The starting design was a 70-residue helical minibinder directed against phage tail protein E.

Target sequence: MTSKATTTAHVSDAIELDSPVKRGEQTIDSLTLRKPTAGELRGVNLSDVLQLQTDALIKLIPRLSAPSLTEHEVRNMDPADLVQCGGEIAGFLLTKRAKGEAA

Starting binder sequence: SEIDRRNEALLEAMDRFWDVAEDTGDIEEAERSQPALRGPVGEIFVRAARSPEMKREWRARVAERRRAAQ

Co-folded model of the target and the binder:
């Protein structure tokens, strides 16, 4: 049974990268980010994520992006793209968690 | 770990912020009620909570919760 309508799985709109990520023969020119679970925040300082600190985003974006980026790729992202990604993640974290859906 | 414990405390403070906002209809009271949201992180959170888009969302949640409680 598909239950997408009854879940709180949140995925951003496609983020068009100002500077596409090159991966050998591939070019990634857009990505989506999903709302982190509590498990995905382990070892990453949430206050740093909300403040868009680069070190936190480098660790967290690989866990959330589709297509999945590596830390190396995130570290080398255009700063404008990085900030946009961080903003989407922060936005997910600023909404109230639904009762009974917290991980 | 220390990071994980601090993350959980922050997430709880954010949840309590919204609970107070729903109960009172007052974002400033919600902010005052949660000392863990004071400082740079809290300012980011409260600024986002006051945006027109976010206000529409939480007000809709307040109305829904109040109907369910009747």
């Amino acid at each position: 049974m598909t239950s997408k309508a009854t879940t709180t799985a949140h995925v951003s709109d496609a983020i068009e990268l100002d500077s596409p990520v090159k991966r050998g023969e591939q070019t990634i020119d857009s990505l989506t980010l999903r709302k982190p679970t509590a498990g995905e925040l382990r070892g990453v300082n949430l206050s740093d994520v909300l403040q868009l600190q680069t070190d936190a985003l480098i660790k967290l974006i690989p866990r959330l992006s589709a297509p999945s980026l590596t830390e190396h790729e995130v570290r080398n992202m255009d700063p404008a793209d990085l900030v946009q990604c961080g903003g989407e993640i922060a936005g997910f974290l600023l909404t109230k968690r639904a009762k009974g859906e917290a991980a | 770990s220390e990071i994980d414990r601090r993350n959980e405390a922050l997430l709880e403070a954010m949840d309590r912020f919204w609970d107070v906002a729903e109960d009172t209809g007052d974002i400033e009271e919600a902010e005052r009620s949660q000392p863990a949201l004071r400082g740079p992180v809290g300012e980011i959170f409260v600024r986002a909570a006051r945006s027109p888009e976010m206000k529409r969302e939480w007000r809709a949640r307040v109305a829904e919760r109040r109907r369910a409680a009747q």

Binder helix 1 ran from the target's Arg42–Asn45 loop, past target Leu46, to a second loop bearing Lys96 and Arg97. Helix 3 lay against target Ser47, Leu50, Gln51 and Leu94, and helix 4 reached target Thr95. All structures and binding effects described here were computed, and none was tested experimentally.

## Variant 1: Leu10→Glu

Leu10, in binder helix 1, rested against target Leu46. The predicted consequence of Leu10→Glu for complex formation was a gain, and the substitution was carried forward. Glu10 only grazed that leucine, while binder Val41 exchanged target Gln51 for Leu46 and binder Ile44 gained target Leu50. The benefit may have come from this repacking of helix 3 rather than from glutamate itself.

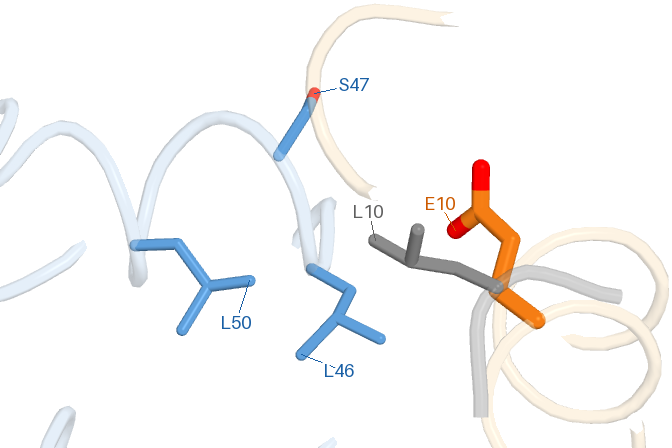
Leu10→Glu, with the old side chain in gray, the new one in orange, and target Leu46, Ser47 and Leu50 in blue. Each close-up shows one of several predicted models, with close polar atoms joined by dashes; the text goes by what most predictions agree on, which may be fewer bonds.

## Variant 2: Ile44→Tyr, Phe45→Ala, Ala48→Asp

All three original helix 3 residues touched target Leu94, and Ile44 also met target Leu50 and Gln51. Together, the substitutions were a large predicted setback. No reliable binding arrangement emerged. Reshaping a nonpolar surface and adding charge beside a leucine probably spoiled the fit, although no single substitution could be blamed.

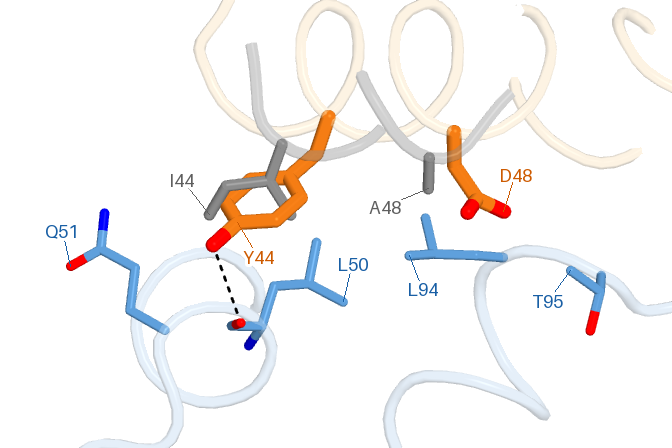
Ile44→Tyr and Ala48→Asp beside target Leu50, Gln51, Leu94 and Thr95.

## Variant 3: Glu22→Ile

Glu22, in binder helix 1, formed a salt bridge with target Lys96. In predicted binding, Glu22→Ile tied with the best design so far and was not retained. Ile22 made no lasting target contact, and binder Asp19 also lost its bridge to that lysine, suggesting that these ion pairs were dispensable.

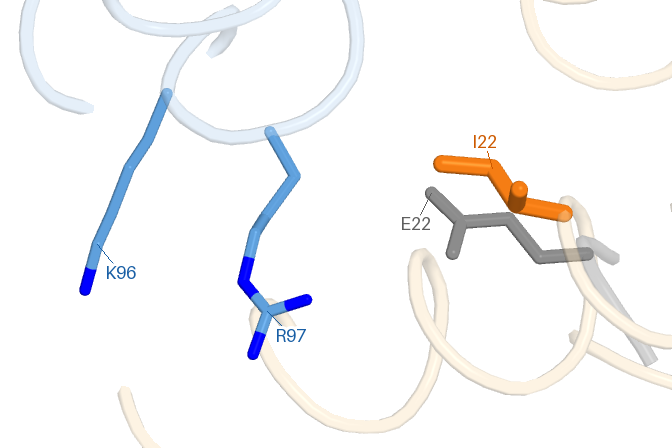
Glu22→Ile near target Lys96 and Arg97.

## Variant 4: Asp4→Val

Asp4, early in binder helix 1, lay against target Arg42 and hydrogen-bonded to the backbone of target Gly43. For complex formation, Asp4→Val brought a large predicted loss. The binder could no longer be placed with confidence, plausibly because valine offered neither a side-chain hydrogen bond nor a charge complementary to arginine.

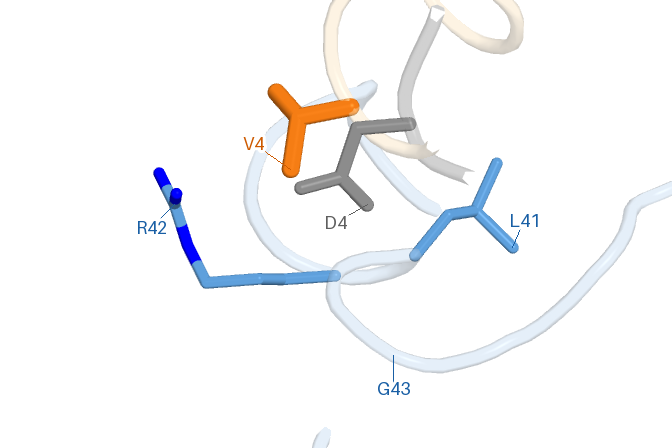
Asp4→Val with target Leu41, Arg42 and Gly43.

## Variant 5: Glu22→Lys

This substitution reversed the charge of binder Glu22, the partner of target Lys96. The modeled result was a setback. Lys22 found no steady partner, and the bridge from binder Asp19 to target Lys96 disappeared. Since isoleucine had lost the same bridges without penalty, repulsion between positive charges was the likelier cause.

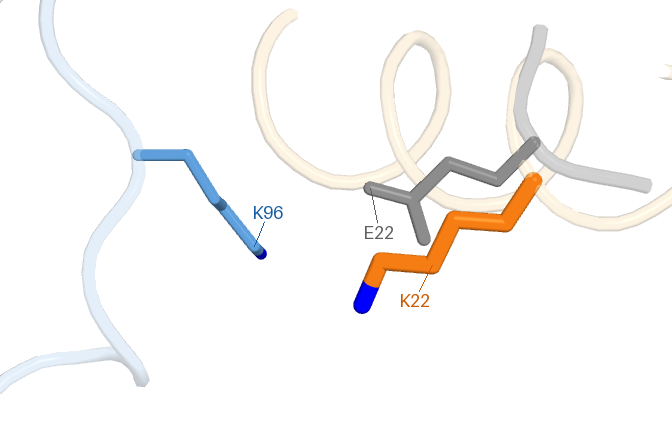
Glu22→Lys near target Lys96.

## Variant 6: Ala21→Leu

Ala21, in binder helix 1, had no persistent contact with the target. Against the best design so far, Ala21→Leu held a large advantage in predicted binding and was kept. Leu21 likewise stayed off the target, while binder Trp18 gained target Thr95 and binder Asp19 lost its bridge to target Lys96. These contacts did not explain the gain; leucine may have improved packing within the binder.

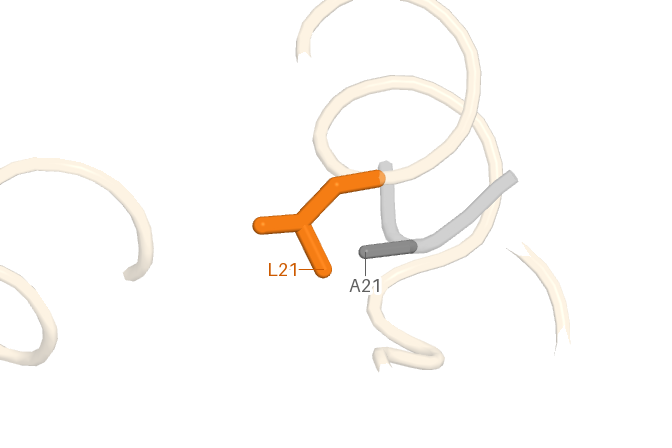
Ala21→Leu, with no target residue near enough to be drawn.

## Variant 7: Asn7→Leu

Asn7, in binder helix 1, hydrogen-bonded to the backbone of target Leu41, Val44 and Leu46 and also leaned on the last. The computed consequence of Asn7→Leu was a large loss in binding. No dependable complex was obtained. An amide can both donate and accept hydrogen bonds, so leucine, despite its similar size, probably left this backbone unsatisfied.

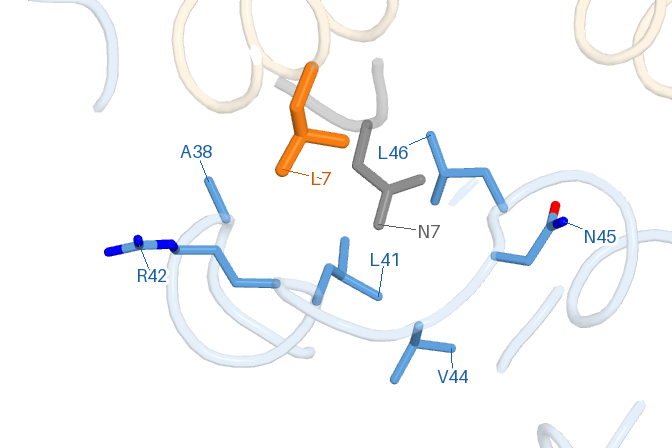
Asn7→Leu among target Leu41, Val44, Asn45 and Leu46.

## Variant 8: Glu10→Leu

Binder Glu10, which only skimmed target Leu46, reverted to leucine, now alongside Leu21. The change was predicted to be neutral and was not adopted. Leu10 contacted target Leu46 and Ser47, and binder Ile44 gained target Gln51, but contacts with target Ala38, Asn45 and Thr95 were lost elsewhere. Glutamate's earlier advantage apparently depended on the surrounding sequence.

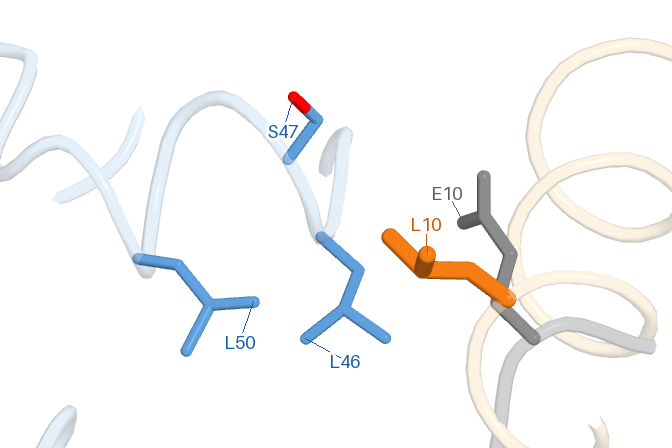
Glu10→Leu beside target Leu46, Ser47 and Leu50.

## Variant 9: Ile3→Asn, Trp18→Phe, Phe45→Tyr

Binder Ile3 covered target Gly43, Val44 and Asn45, binder Trp18 met target Thr95 and Lys96, and binder Phe45 touched target Leu94. Predicted binding favored the best design so far by a wide margin. The variant had no well-defined placement. Packing may have suffered at several sites, but the individual effects were not separable.

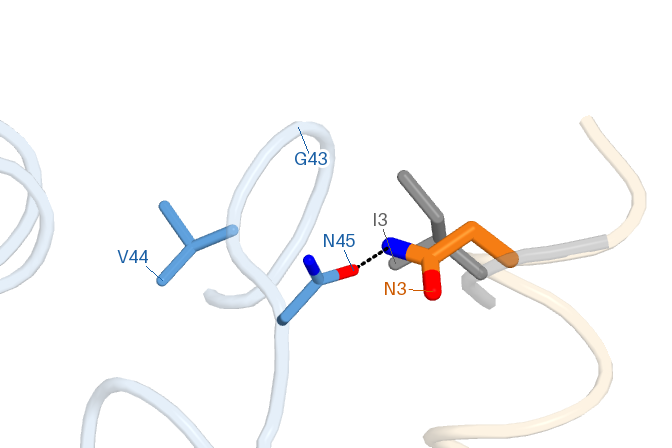
Ile3→Asn with target Gly43, Val44 and Asn45.

## Variant 10: Asn7→Trp, Asp19→Arg, Glu22→Asp

In binder helix 1, Asn7 bonded to the target backbone, while Asp19 and Glu22 paired with target Lys99 and Lys96, respectively. The combination produced a large predicted loss in complex formation. No trustworthy pose was found. Removing the amide might have sufficed, as in variant 7, although tryptophan's bulk and the other substitutions could have contributed.

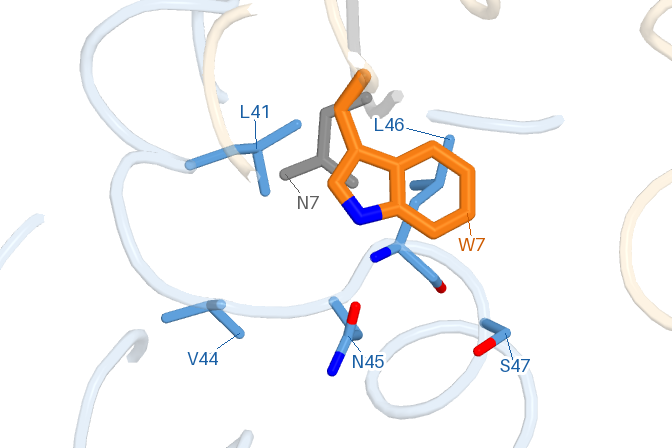
Asn7→Trp, overlaid on the earlier design's pose, with target Leu41, Val44 and Leu46.

## Variant 11: Glu10→Lys

Binder Glu10, at the fringe of target Leu46, was given the opposite charge. Overall, this was a predicted setback. Lys10 brushed target Leu46 and Ser47. The binder gained contacts with target Leu93 and Leu94 but shed others with Asn45, Leu46 and Thr95. Positive charge may have been unwelcome near this basic site, though no direct repulsion appeared.

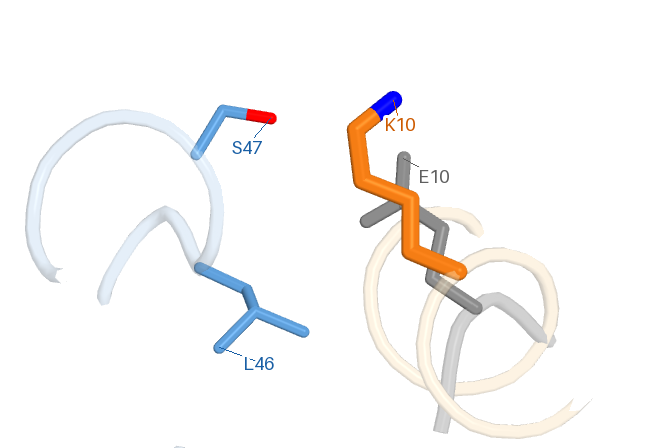
Glu10→Lys near target Leu46 and Ser47.

## Variant 12: Phe45→Trp, Met54→Leu, Arg61→Ala

Binder Phe45 touched target Leu94; in helix 4, Met54 touched target Thr95 and Arg61 lay near the like-charged target Lys96. The best design so far kept a large advantage in modeled binding. The variant's position on the target was uncertain. Any relief of repulsion was presumably outweighed by disturbed packing, with no substitution singled out.

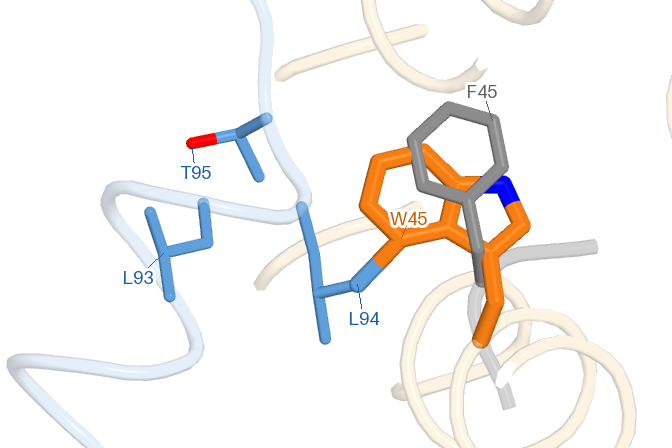
Phe45→Trp beside target Leu93, Leu94 and Thr95.

## Variant 13: Ile3→Leu

Ile3, near the binder's amino terminus, lay across target Gly43, Val44 and Asn45. Ile3→Leu made essentially no difference to predicted complex formation, and isoleucine stayed. Leu3 covered the same residues, while binder Ile44 gained target Gln51 and binder Asn7 lost its packing against target Leu46. Either aliphatic isomer seemed to suit this loop.

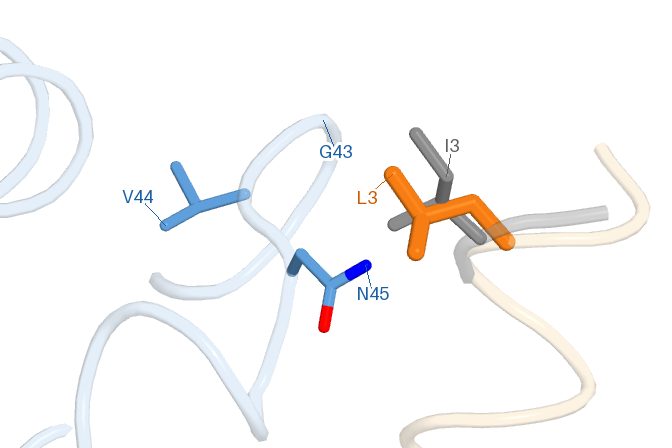
Ile3→Leu with target Gly43, Val44 and Asn45.

## Variant 14: Met54→Gln

Met54, in binder helix 4, rested on target Thr95. Met54→Gln amounted to a large predicted setback. Gln54 scarcely reached the threonine and the binder shifted, losing its Asp15 salt bridge to target Arg97 and some packing against target Lys96 and Leu94. Methionine's nonpolar chain may have braced the binder in a way that a polar amide could not.

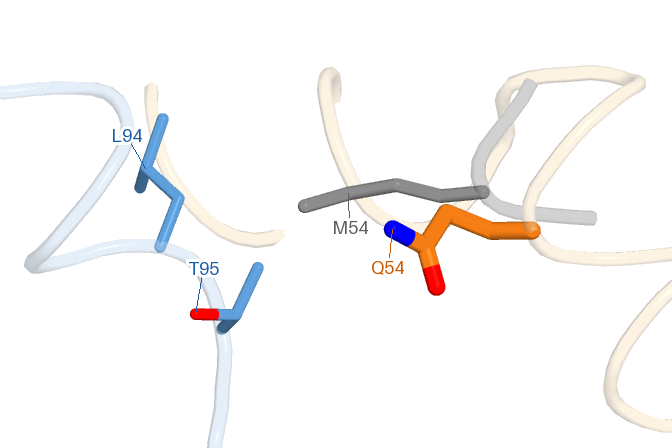
Met54→Gln near target Leu94 and Thr95.

## Variant 15: Val41→Met

Val41, in binder helix 3, sat against target Leu46, Ser47 and Leu50. In computed binding, the advantage went to the best design so far. Met41 kept those partners, but binder Ile44 traded target Leu94 for Gln51, and binder Trp18 and Met54 lost target Thr95. The longer side chain possibly levered neighboring surfaces apart.

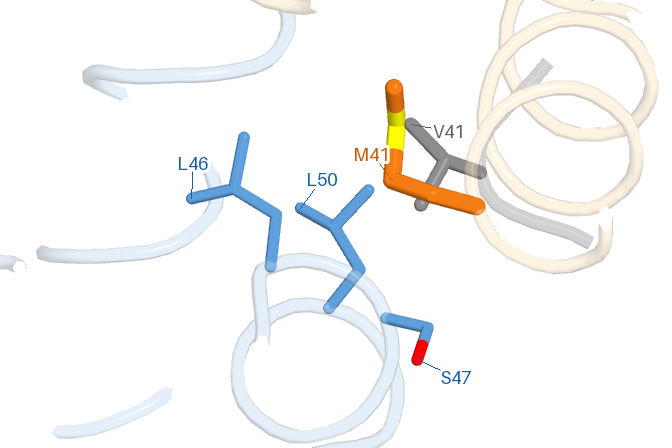
Val41→Met with target Leu46, Ser47 and Leu50.

## Variant 16: Leu11→Lys

Leu11, in binder helix 1, nestled among target Ala38, Leu41 and Leu46. The expected consequence of Leu11→Lys for complex formation was a large loss. No convincing binding mode remained, probably because this nonpolar patch could not compensate for stripping water from a charged amine.

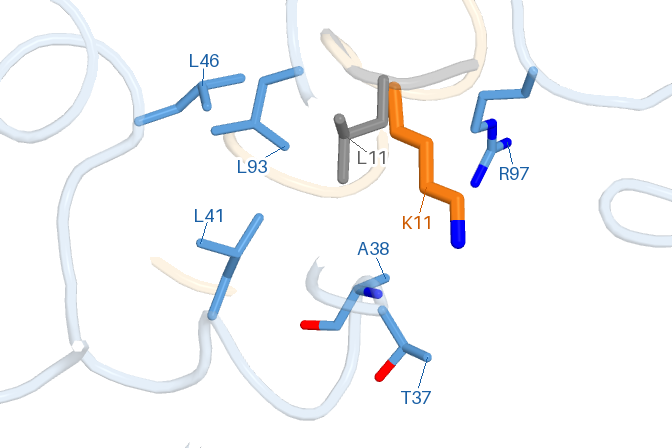
Leu11→Lys, overlaid on the earlier design's pose, with target Ala38, Leu41, Leu46 and Arg97.

## Variant 17: Glu10→Leu, Glu31→Arg, Phe45→Met

Binder Glu10 grazed target Leu46, Glu31 in binder helix 2 had no steady target partner, and binder Phe45 contacted target Leu94. Taken together, the substitutions were a predicted improvement and were retained. Leu10 engaged target Leu46 and Ser47, Arg31 stayed off the interface, and Met45 hardly reached target Leu94. Binder Met14 gained target Leu50 and Leu94, and binder Leu11 exchanged target Ala38 for Arg97, while contacts with target Asn45 and Thr95 lapsed. Nonpolar repacking may explain the gain. Glu10→Leu alone had been neutral, so at least one of the other substitutions probably contributed.

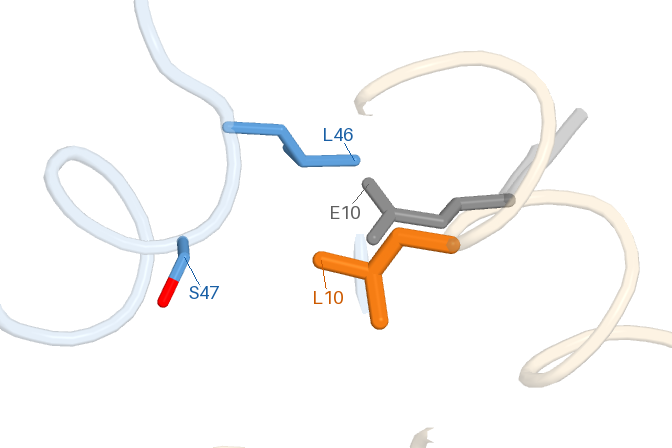
Glu10→Leu beside target Leu46 and Ser47.

## Final design and target preferences

Variant 17 was the best design overall, with far better predicted binding than the start. Its net substitutions were Ala21→Leu, Glu31→Arg and Phe45→Met.

Final binder sequence: SEIDRRNEALLEAMDRFWDVLEDTGDIEEARRSQPALRGPVGEIMVRAARSPEMKREWRARVAERRRAAQ

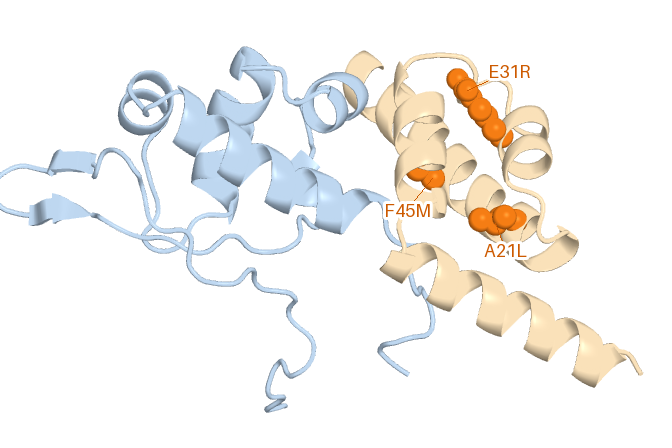
The final complex, with the target in pale blue, the binder in pale orange, and side chains differing from the start as orange spheres.

The predictions favored polar anchors beside a nonpolar core. Along target Leu41–Leu46, they preferred a carboxylate at binder position 4 and a small amide at 7, both bonding to backbone, with isoleucine or leucine at 3. Against the target's leucine-rich surface, they favored binder Leu11, a compact Val41 and a nonpolar Met54. Binder Met14, Trp18, Ile44 and Ala48 completed this face, and binder Asp15 paired with target Arg97, although none was varied alone.

Outside the interface, leucine was strongly preferred to alanine at binder position 21. At its edges, position 10 accepted leucine or glutamate, and position 22 glutamate or isoleucine. The predictions disfavored lysine at binder positions 10, 11 and 22, a longer side chain at 41, a polar amide at 54, and nonpolar replacements for the anchors at 4 and 7.